The target is 3-hydroxyisobutyryl-CoA hydrolase from Acetobacteraceae.

Target sequence: MDTGLIHINHTGRLGRITLNRPTALNALNMDMLACLDTCLRAWRDDPAIETVLIDSASPRAFCAGGDIRAIRDRLETGGLEEGAMPFRRSYRLASVLAGYPKPVVSFMDGIAMGGGIGLGGHVRYRIVTERAILAMPETAIALTPDAGGSYLLSRAPGLSGLRLALTGGRMNATQAIDAGFADRMAPSGTLDAIRHALTHLPAGQVMDSLPPCPPMDKGPDTAAIAPVYNAPDMPELLRRLQAHPAAWARDDLTAMGRACPFSLCLTLAAWHAARDLPDLDHVLEQEFQLVCHLLQRPDFTEGVRARLIDKDNAPHWIPDRVDAVRPHDIAACLHGHACQPLGLVTASPDRQ

Starting minibinder sequence: DDFDDFENEEDLERALEELIEFFRRLDPERADELERKYRNPKRWANMPQFIRLVRRALRAIRDGRDEEAFAVLLVLLILAISNELYFRRRR

In silico complex, binder last:
């Protein structure tokens, strides 16, 4: 299937899926999600396909996330069920990719954010380049990290994943590997050669040629942020940031000042809950219920308005401060069931 | 795997020359780059991954498996580029 927004090619042993919506930074819409699903279903049992590659036609972006303008439009015209459908499709796709029976390779070259990490961050071989910019920026549009992003963030070293979840902080290639969002770094100039090699060689043999990326510039280490980020709630966390003398704390406070207060509180609670969940599928089920609750709140529509429609970057959040967010409302989102589940957890593993 | 096929620097150099000549027939620009990256093959001789790739490429060439040989040569080039870019520039 070829929608013009995704190119599908088969060469040698390689099935290649190329995102081709560069003017929208490959933002995922329903047609793109359907094409990906159809292609992955067709290739699952096709003996001619031994490796799947997901890449981008543009060096600027792998995928900037879901098409949140389109989601807002669906929500406004068709209500919760219609607004939630892109998330349902995207989260199920993330599960399919994580459990795919054949090696999947992603070239996260350029921007890979939000639902883009849902596409590229759960595959077997996650490649980043020197151009890579990864982030989970959902709190700025009144959502929480999703598409399996809270699974990755909850497994990052120490409290670094919580910091990334709350601030929407950007990661370069080294930081993405250190945080568990990627496996190997490849120079962007080698991507054509890697693609060609994958047409004739097993993915593991090709990936072994890419040495681990050595450490580069680092942000504050996990020990430095722990006295702030081990706070029991958002009001205390913000208080600790405000009192901390380091520049990184001021930067974090500024970033959170742009985020939705309800989303910050929910992200904190959801991050801790995700650490206790056993696998990606359980985390995706939690994320789906969270997003269904968030879509019913006015903040999502306001976040999209301020960022993408009117572009005034002056969203009117309700509530507008973290200390006005009621713990009861956070608990209701975290433990409530707003939508039918994704259906990924068909039988709980027997706990022994 | 049999490391004894490359008992000295000259054996490894001859192996690389054969690989580069094959590569040049198909992709002259990349063959020139491979030749430059592996100008001093002794620097790579203690890397088992490098030795395995050289052997595999030679075997493929000699068996007439040209497409596999080409792919292995691309991996050798990726290895050299990745190693030089990440490790040497960090020092």

Every structure and outcome here comes from a prediction model, and none has been measured experimentally.

The first variant makes two replacements in the fifth helix of the starting binder, our initial reference: Glu67Gln and Phe87Ile. Glu67 rests against the target's His200, while Phe87 has no consistent partner. The result is a large predicted loss, and the reference stays. The model can no longer place the binder with confidence. Removing the negative charge beside His200 may matter, but either replacement could be responsible.

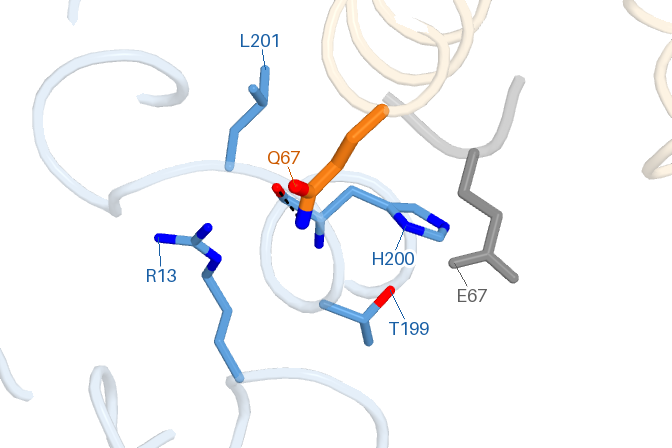
Glu67Gln near the target's Arg13, Thr199, His200 and Leu201, with the old side chain in gray, the new one in orange and target residues in blue. These views use one predicted model apiece and draw its polar contacts as dashes; only those that persist from model to model count as bonds in the text.

Val75Leu changes a fifth-helix residue that only grazes the target's Ala197, Leu201, Val206 and Ser209. This variant comes out ahead in the prediction and becomes the reference. Leu75 packs against Leu201 and Ser209, and the binder's Arg30 gains a hydrogen bond to the target's His196, although a few contacts elsewhere lapse. Leucine reaches farther than valine and probably fills a largely nonpolar space that was left partly empty.

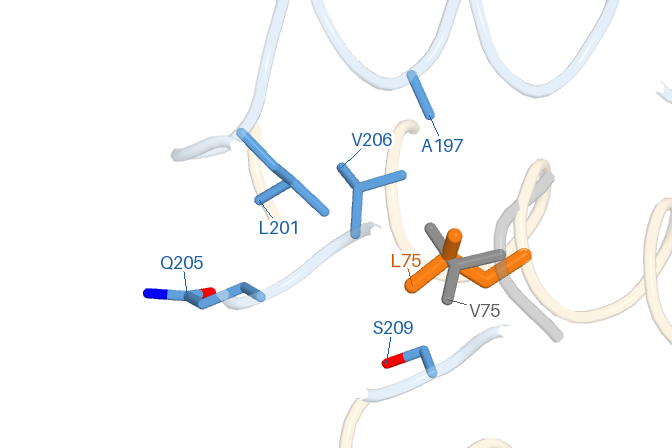
Val75Leu with the target's Ala197, Leu201, Gln205, Val206 and Ser209.

Leu75Phe puts an aromatic ring in place of the leucine lying against the target's Leu201 and Ser209. Predicted binding is sharply reduced, so Leu75 remains. No reliable binding arrangement emerges. The likely lesson is that this space has limits: it accepts leucine, but a broad, rigid ring may not fit.

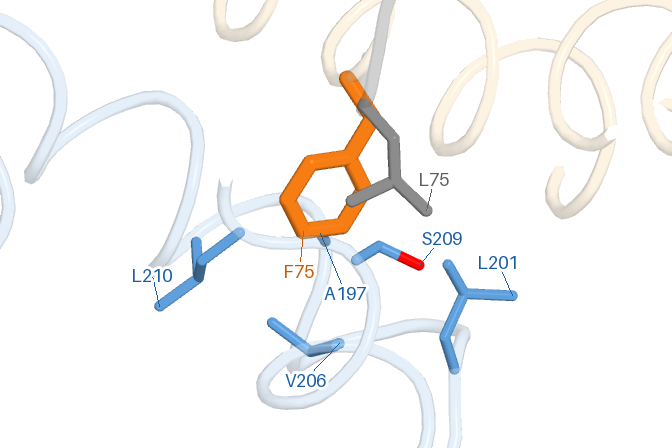
Leu75Phe with the target's Ala197, Leu201, Val206, Ser209 and Leu210.

The next variant combines Leu75Arg with Ser82Trp. Leu75 touches the target's Leu201 and Ser209, and Ser82, two turns along the helix, touches its Pro187 and Pro211. The pair is predicted to be harmful and is dropped. Arg75 keeps only Ser209, while Trp82 adds the target's Thr190 and Cys213. The binder shifts, losing hydrogen bonds from its Gln49, Arg56 and Glu67. A charge in a nonpolar space or a bulky ring wedged between the chains could each explain this.

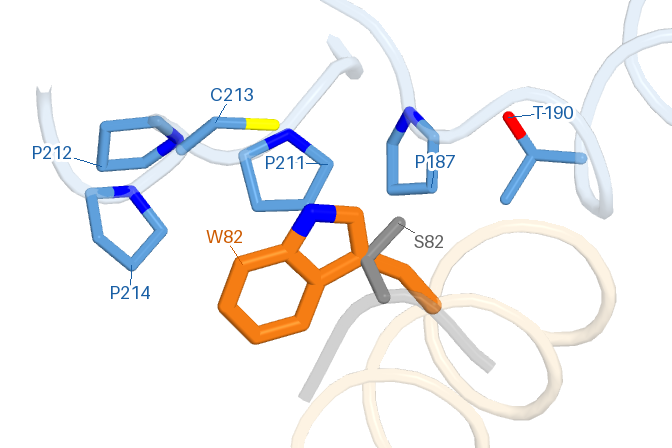
Ser82Trp with the target's Pro187, Thr190, Pro211, Pro212, Cys213 and Pro214.

Arg30Lys, in the second helix, comes with Leu53Val, in the fourth. Arg30 lies against the target's His196 and hydrogen-bonds to it, whereas Leu53 makes no lasting contact with the target. This variant falls far behind in the prediction and is set aside. Its placement on the target is uncertain. Lysine keeps the charge but lacks arginine's flat hydrogen-bonding group, and valine is less comfortable in a helix than leucine, so either change might contribute.

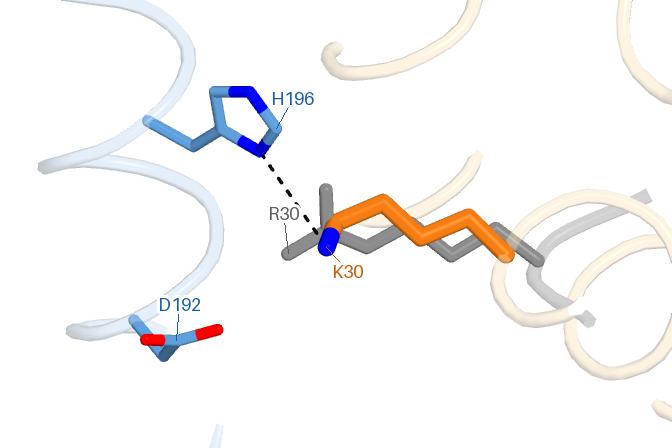
Arg30Lys with the target's Asp192 and His196.

Leu74Gln alters a fifth-helix residue packed against the target's His196 and Ala197. It brings a predicted loss, and the reference keeps leucine. Gln74 retains both neighbors and adds the target's Ala193, while the binder's Phe70 loses touch with the target's His200. Touching more residues need not help: the amide is probably partly hidden from water without a hydrogen bond to compensate.

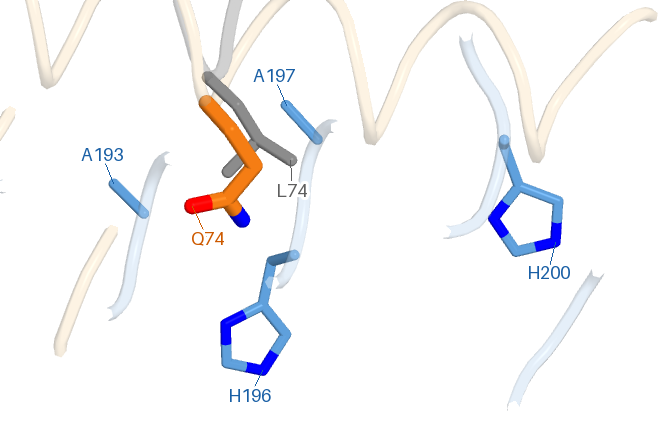
Leu74Gln with the target's Ala193, His196, Ala197 and His200.

Arg30Gln and Ile81Ser are tried together. Arg30 hydrogen-bonds to the target's His196, and Ile81, in the fifth helix, sits against its Thr190. The combination is predicted to be very harmful and is not kept. Neither new side chain holds on to the target, and the binder's Gln49, Phe70 and Leu74 also lose contacts, despite new packing elsewhere. Both replacements may simply be too short to reach their partners, though their effects cannot be separated.

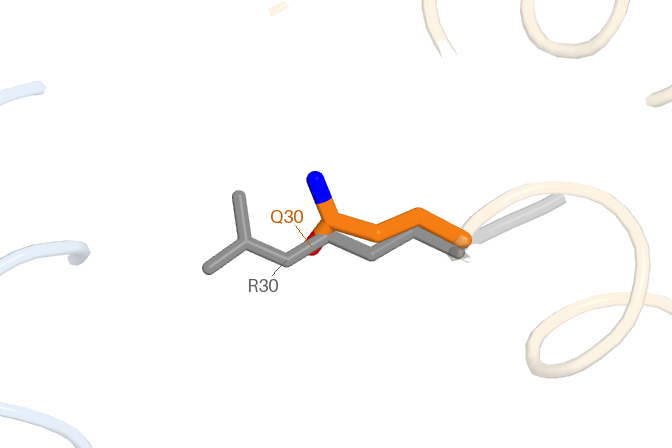
Arg30Gln, with the old binder superimposed on the new pose and no target residue near enough to draw.

Glu67Asp is paired with Leu85Met, toward the opposite end of the same helix. Glu67 packs against and hydrogen-bonds to the target's His200, and Leu85 touches its Pro187. Predicted binding is improved, and both replacements enter the reference. Asp67 preserves the charge and both interactions with His200. Met85 keeps Pro187 and also reaches the target's Glu130, though the binder's Leu75 slips off the target's Leu201. Methionine's flexible reach is a plausible advantage, but the shorter acid could contribute too.

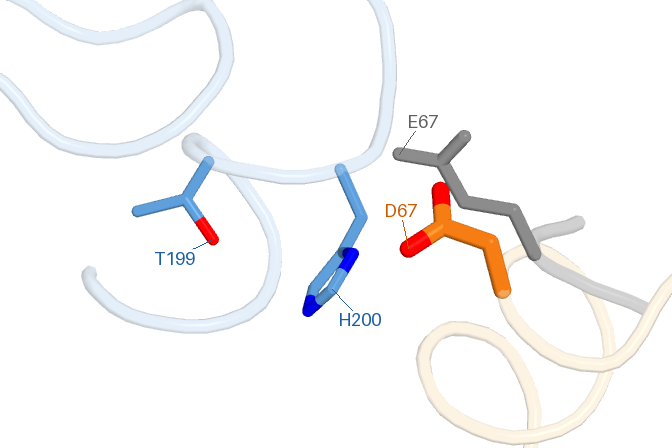
Glu67Asp with the target's Thr199 and His200.

Arg56Leu and Leu79Ala change the fourth and fifth helices, respectively. Arg56 hydrogen-bonds to the target's Gln205, and Leu79 rests on its Pro211. The variant comes out behind in the prediction, leaving the reference as it is. Leu56 finds no regular partner and Ala79 only brushes Pro211. The binder's Leu75 picks up the target's Leu201 and Val206, but this apparently cannot make up for shortening the two side chains.

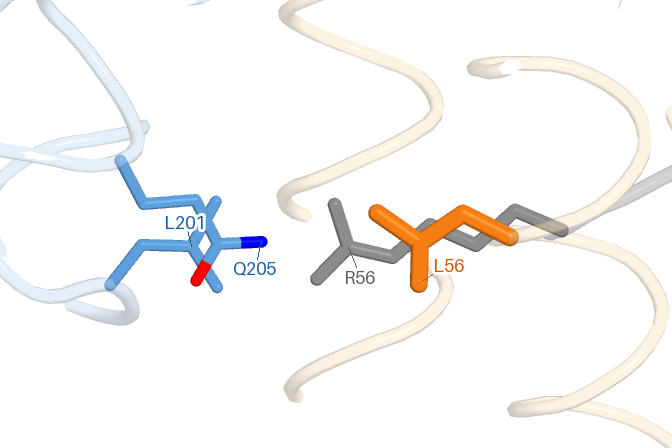
Arg56Leu with the target's Leu201 and Gln205.

Leu75Val restores the original valine, alongside Arg89Gln in the binder's terminal loop. Leu75 currently packs against the target's Ser209, while Arg89 only skims its Pro214 and Pro215. Predicted binding is reduced, and neither replacement is retained. Val75 makes just glancing contact with the target's Ala197, Leu201 and Ser209, and Gln89 has no stable partner. This agrees with the earlier suggestion that valine is too short here, although Gln89 may share the blame.

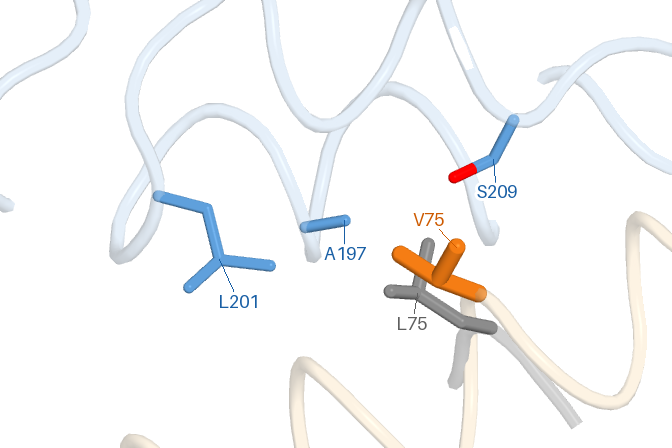
Leu75Val with the target's Ala197, Leu201 and Ser209.

Ile78Thr changes a fifth-helix residue that sits against the target's Thr190, Ala193 and Ile194. It yields a predicted gain and joins the reference. Thr78 keeps Thr190 and Ile194, and the binder settles into a different position. In its fourth helix, Gln49 and Leu53 now pack against the target's Ser209, and Arg52 hydrogen-bonds to the backbone of the target's Asp208. Meanwhile the binder's Arg30 gives up its salt bridge to the target's Asp192 and its hold on His196. The smaller side chain may allow a better overall seating, in which those Arg30 contacts are dispensable.

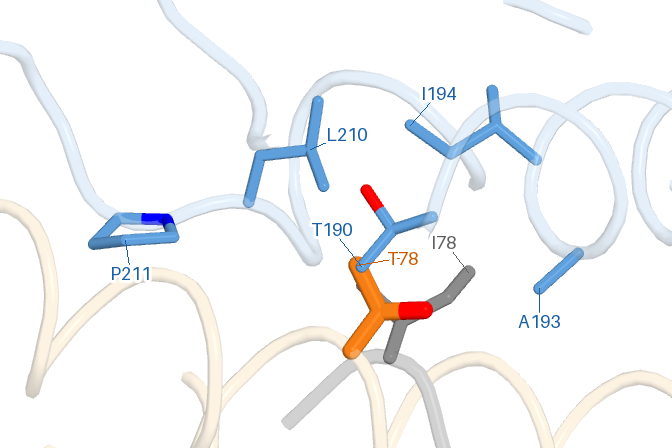
Ile78Thr with the target's Thr190, Ala193, Ile194, Leu210 and Pro211.

Phe70Leu and Val72Phe remove one ring from the fifth helix and add another. Phe70 lies against the target's His196, and Val72 against its Leu201. Predicted binding is essentially unchanged, so the reference stands. Leu70 hardly reaches His196, Phe72 maintains the contact with Leu201, and the binder's Ala71, Leu74 and Tyr86 each lose an interaction. Both positions may be tolerant, or opposing effects may cancel.

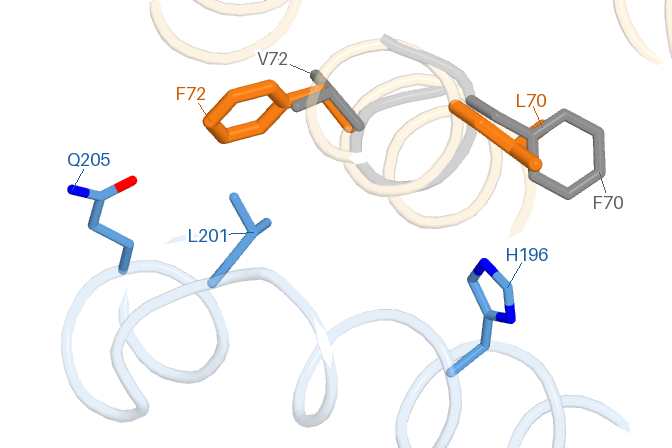
Val72Phe and Phe70Leu with the target's His196, Leu201 and Gln205.

Leu79Asn places a polar amide where leucine meets the target's Pro211. This is predicted to be harmful, and leucine is kept. Asn79 hydrogen-bonds to the backbone of the target's Ser209 but no longer packs on the proline. The binder's Gln49 takes over from Arg52 in bonding to the target's Asp208 backbone, while its Arg56 and Tyr86 lose contacts. The new hydrogen bonds seem a poor exchange for nonpolar packing, a reading consistent with the loss in the Ala79 variant.

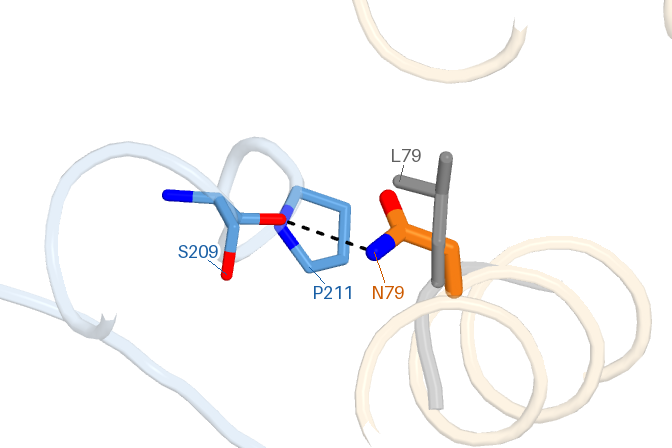
Leu79Asn with the target's Ser209 and Pro211.

Gln49Glu adds a negative charge to a fourth-helix residue that touches the target's Ser209, with little change in shape. The predicted loss is large, and Gln49 stays. Glu49 lies against both Ser209 and the target's Asp208, and the binder's Arg52 loses its hydrogen bond to that aspartate's backbone. The binder's Arg56 and Glu68 also lose packing. Repulsion between the neighboring acids is the likeliest cause.

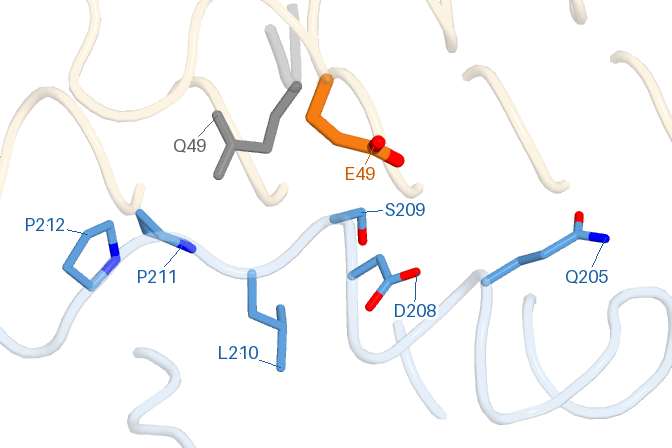
Gln49Glu with the target's Gln205, Asp208, Ser209, Leu210, Pro211 and Pro212.

Arg56Tyr is combined with Thr78Val. In the current reference, Arg56 packs against the target's Gln205, and Thr78 against its Thr190 and Ile194. Together they are predicted to be helpful, and both are adopted. Tyr56 spans Gln205 and the target's Leu201, offering a broad ring where leucine earlier made no steady contact. Val78 keeps threonine's partners and approximate size but exchanges its hydroxyl for a methyl, which should suit Ile194. Either replacement, or both, could account for the gain.

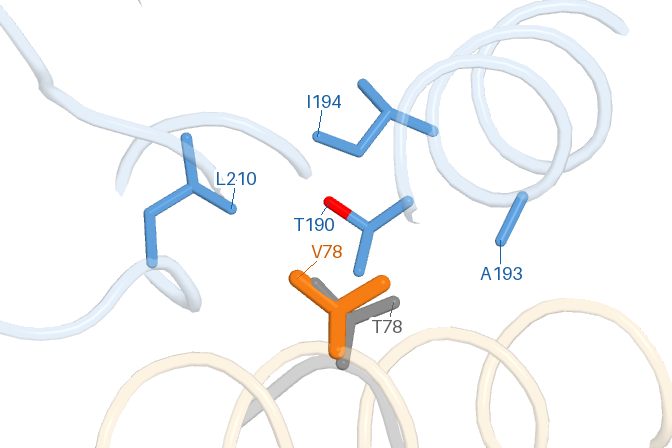
Thr78Val with the target's Thr190, Ala193, Ile194 and Leu210.

This variant is the best overall, with a confidently modelled interface and predicted binding far better than at the start. Relative to the starting binder, it carries Arg56Tyr, Glu67Asp, Val75Leu, Ile78Val and Leu85Met.

Final sequence: DDFDDFENEEDLERALEELIEFFRRLDPERADELERKYRNPKRWANMPQFIRLVRYALRAIRDGRDDEAFAVLLLLLVLAISNEMYFRRRR

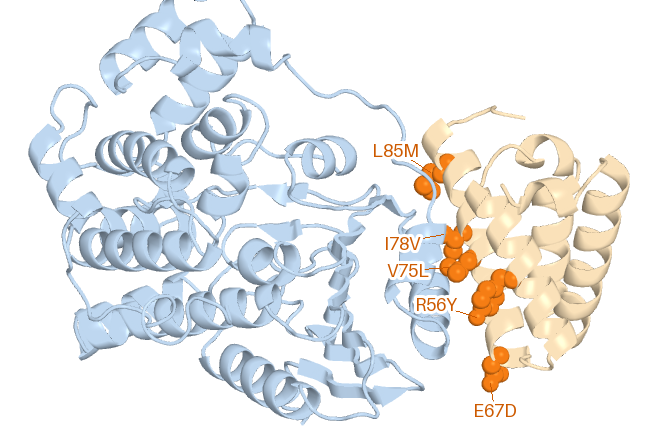
The whole final complex, with the target in pale blue, the binder in pale orange and side chains that differ from the start as orange spheres.

For this target, the predictions favor a binder helix with a mostly nonpolar face, closely fitted to the target's surface from Thr190 to Pro211. The clearest preferences are leucine at binder position 74 against the target's Ala193 and His196, leucine at 75 against Ala197, Val206 and Ser209, and leucine at 79 against Pro211. Position 78 does best with a compact branched residue, threonine or valine, facing the target's Thr190 and Ile194. In the neighboring binder helix, neutral Gln49 suits the target's Asp208 and Ser209, and Arg52 supplies a hydrogen bond to the target backbone.

Support is less direct, because replacements came in pairs, for binder Tyr56 over the target's Leu201 and Gln205, an acid at 67 beside His200, Ile81 against Thr190, a small residue at 82 near Pro187 and Pro211, and Met85 reaching Glu130. The predictions argue against a negative charge at binder position 49, amides at 74 or 79, and anything as short as valine or as bulky as phenylalanine at 75.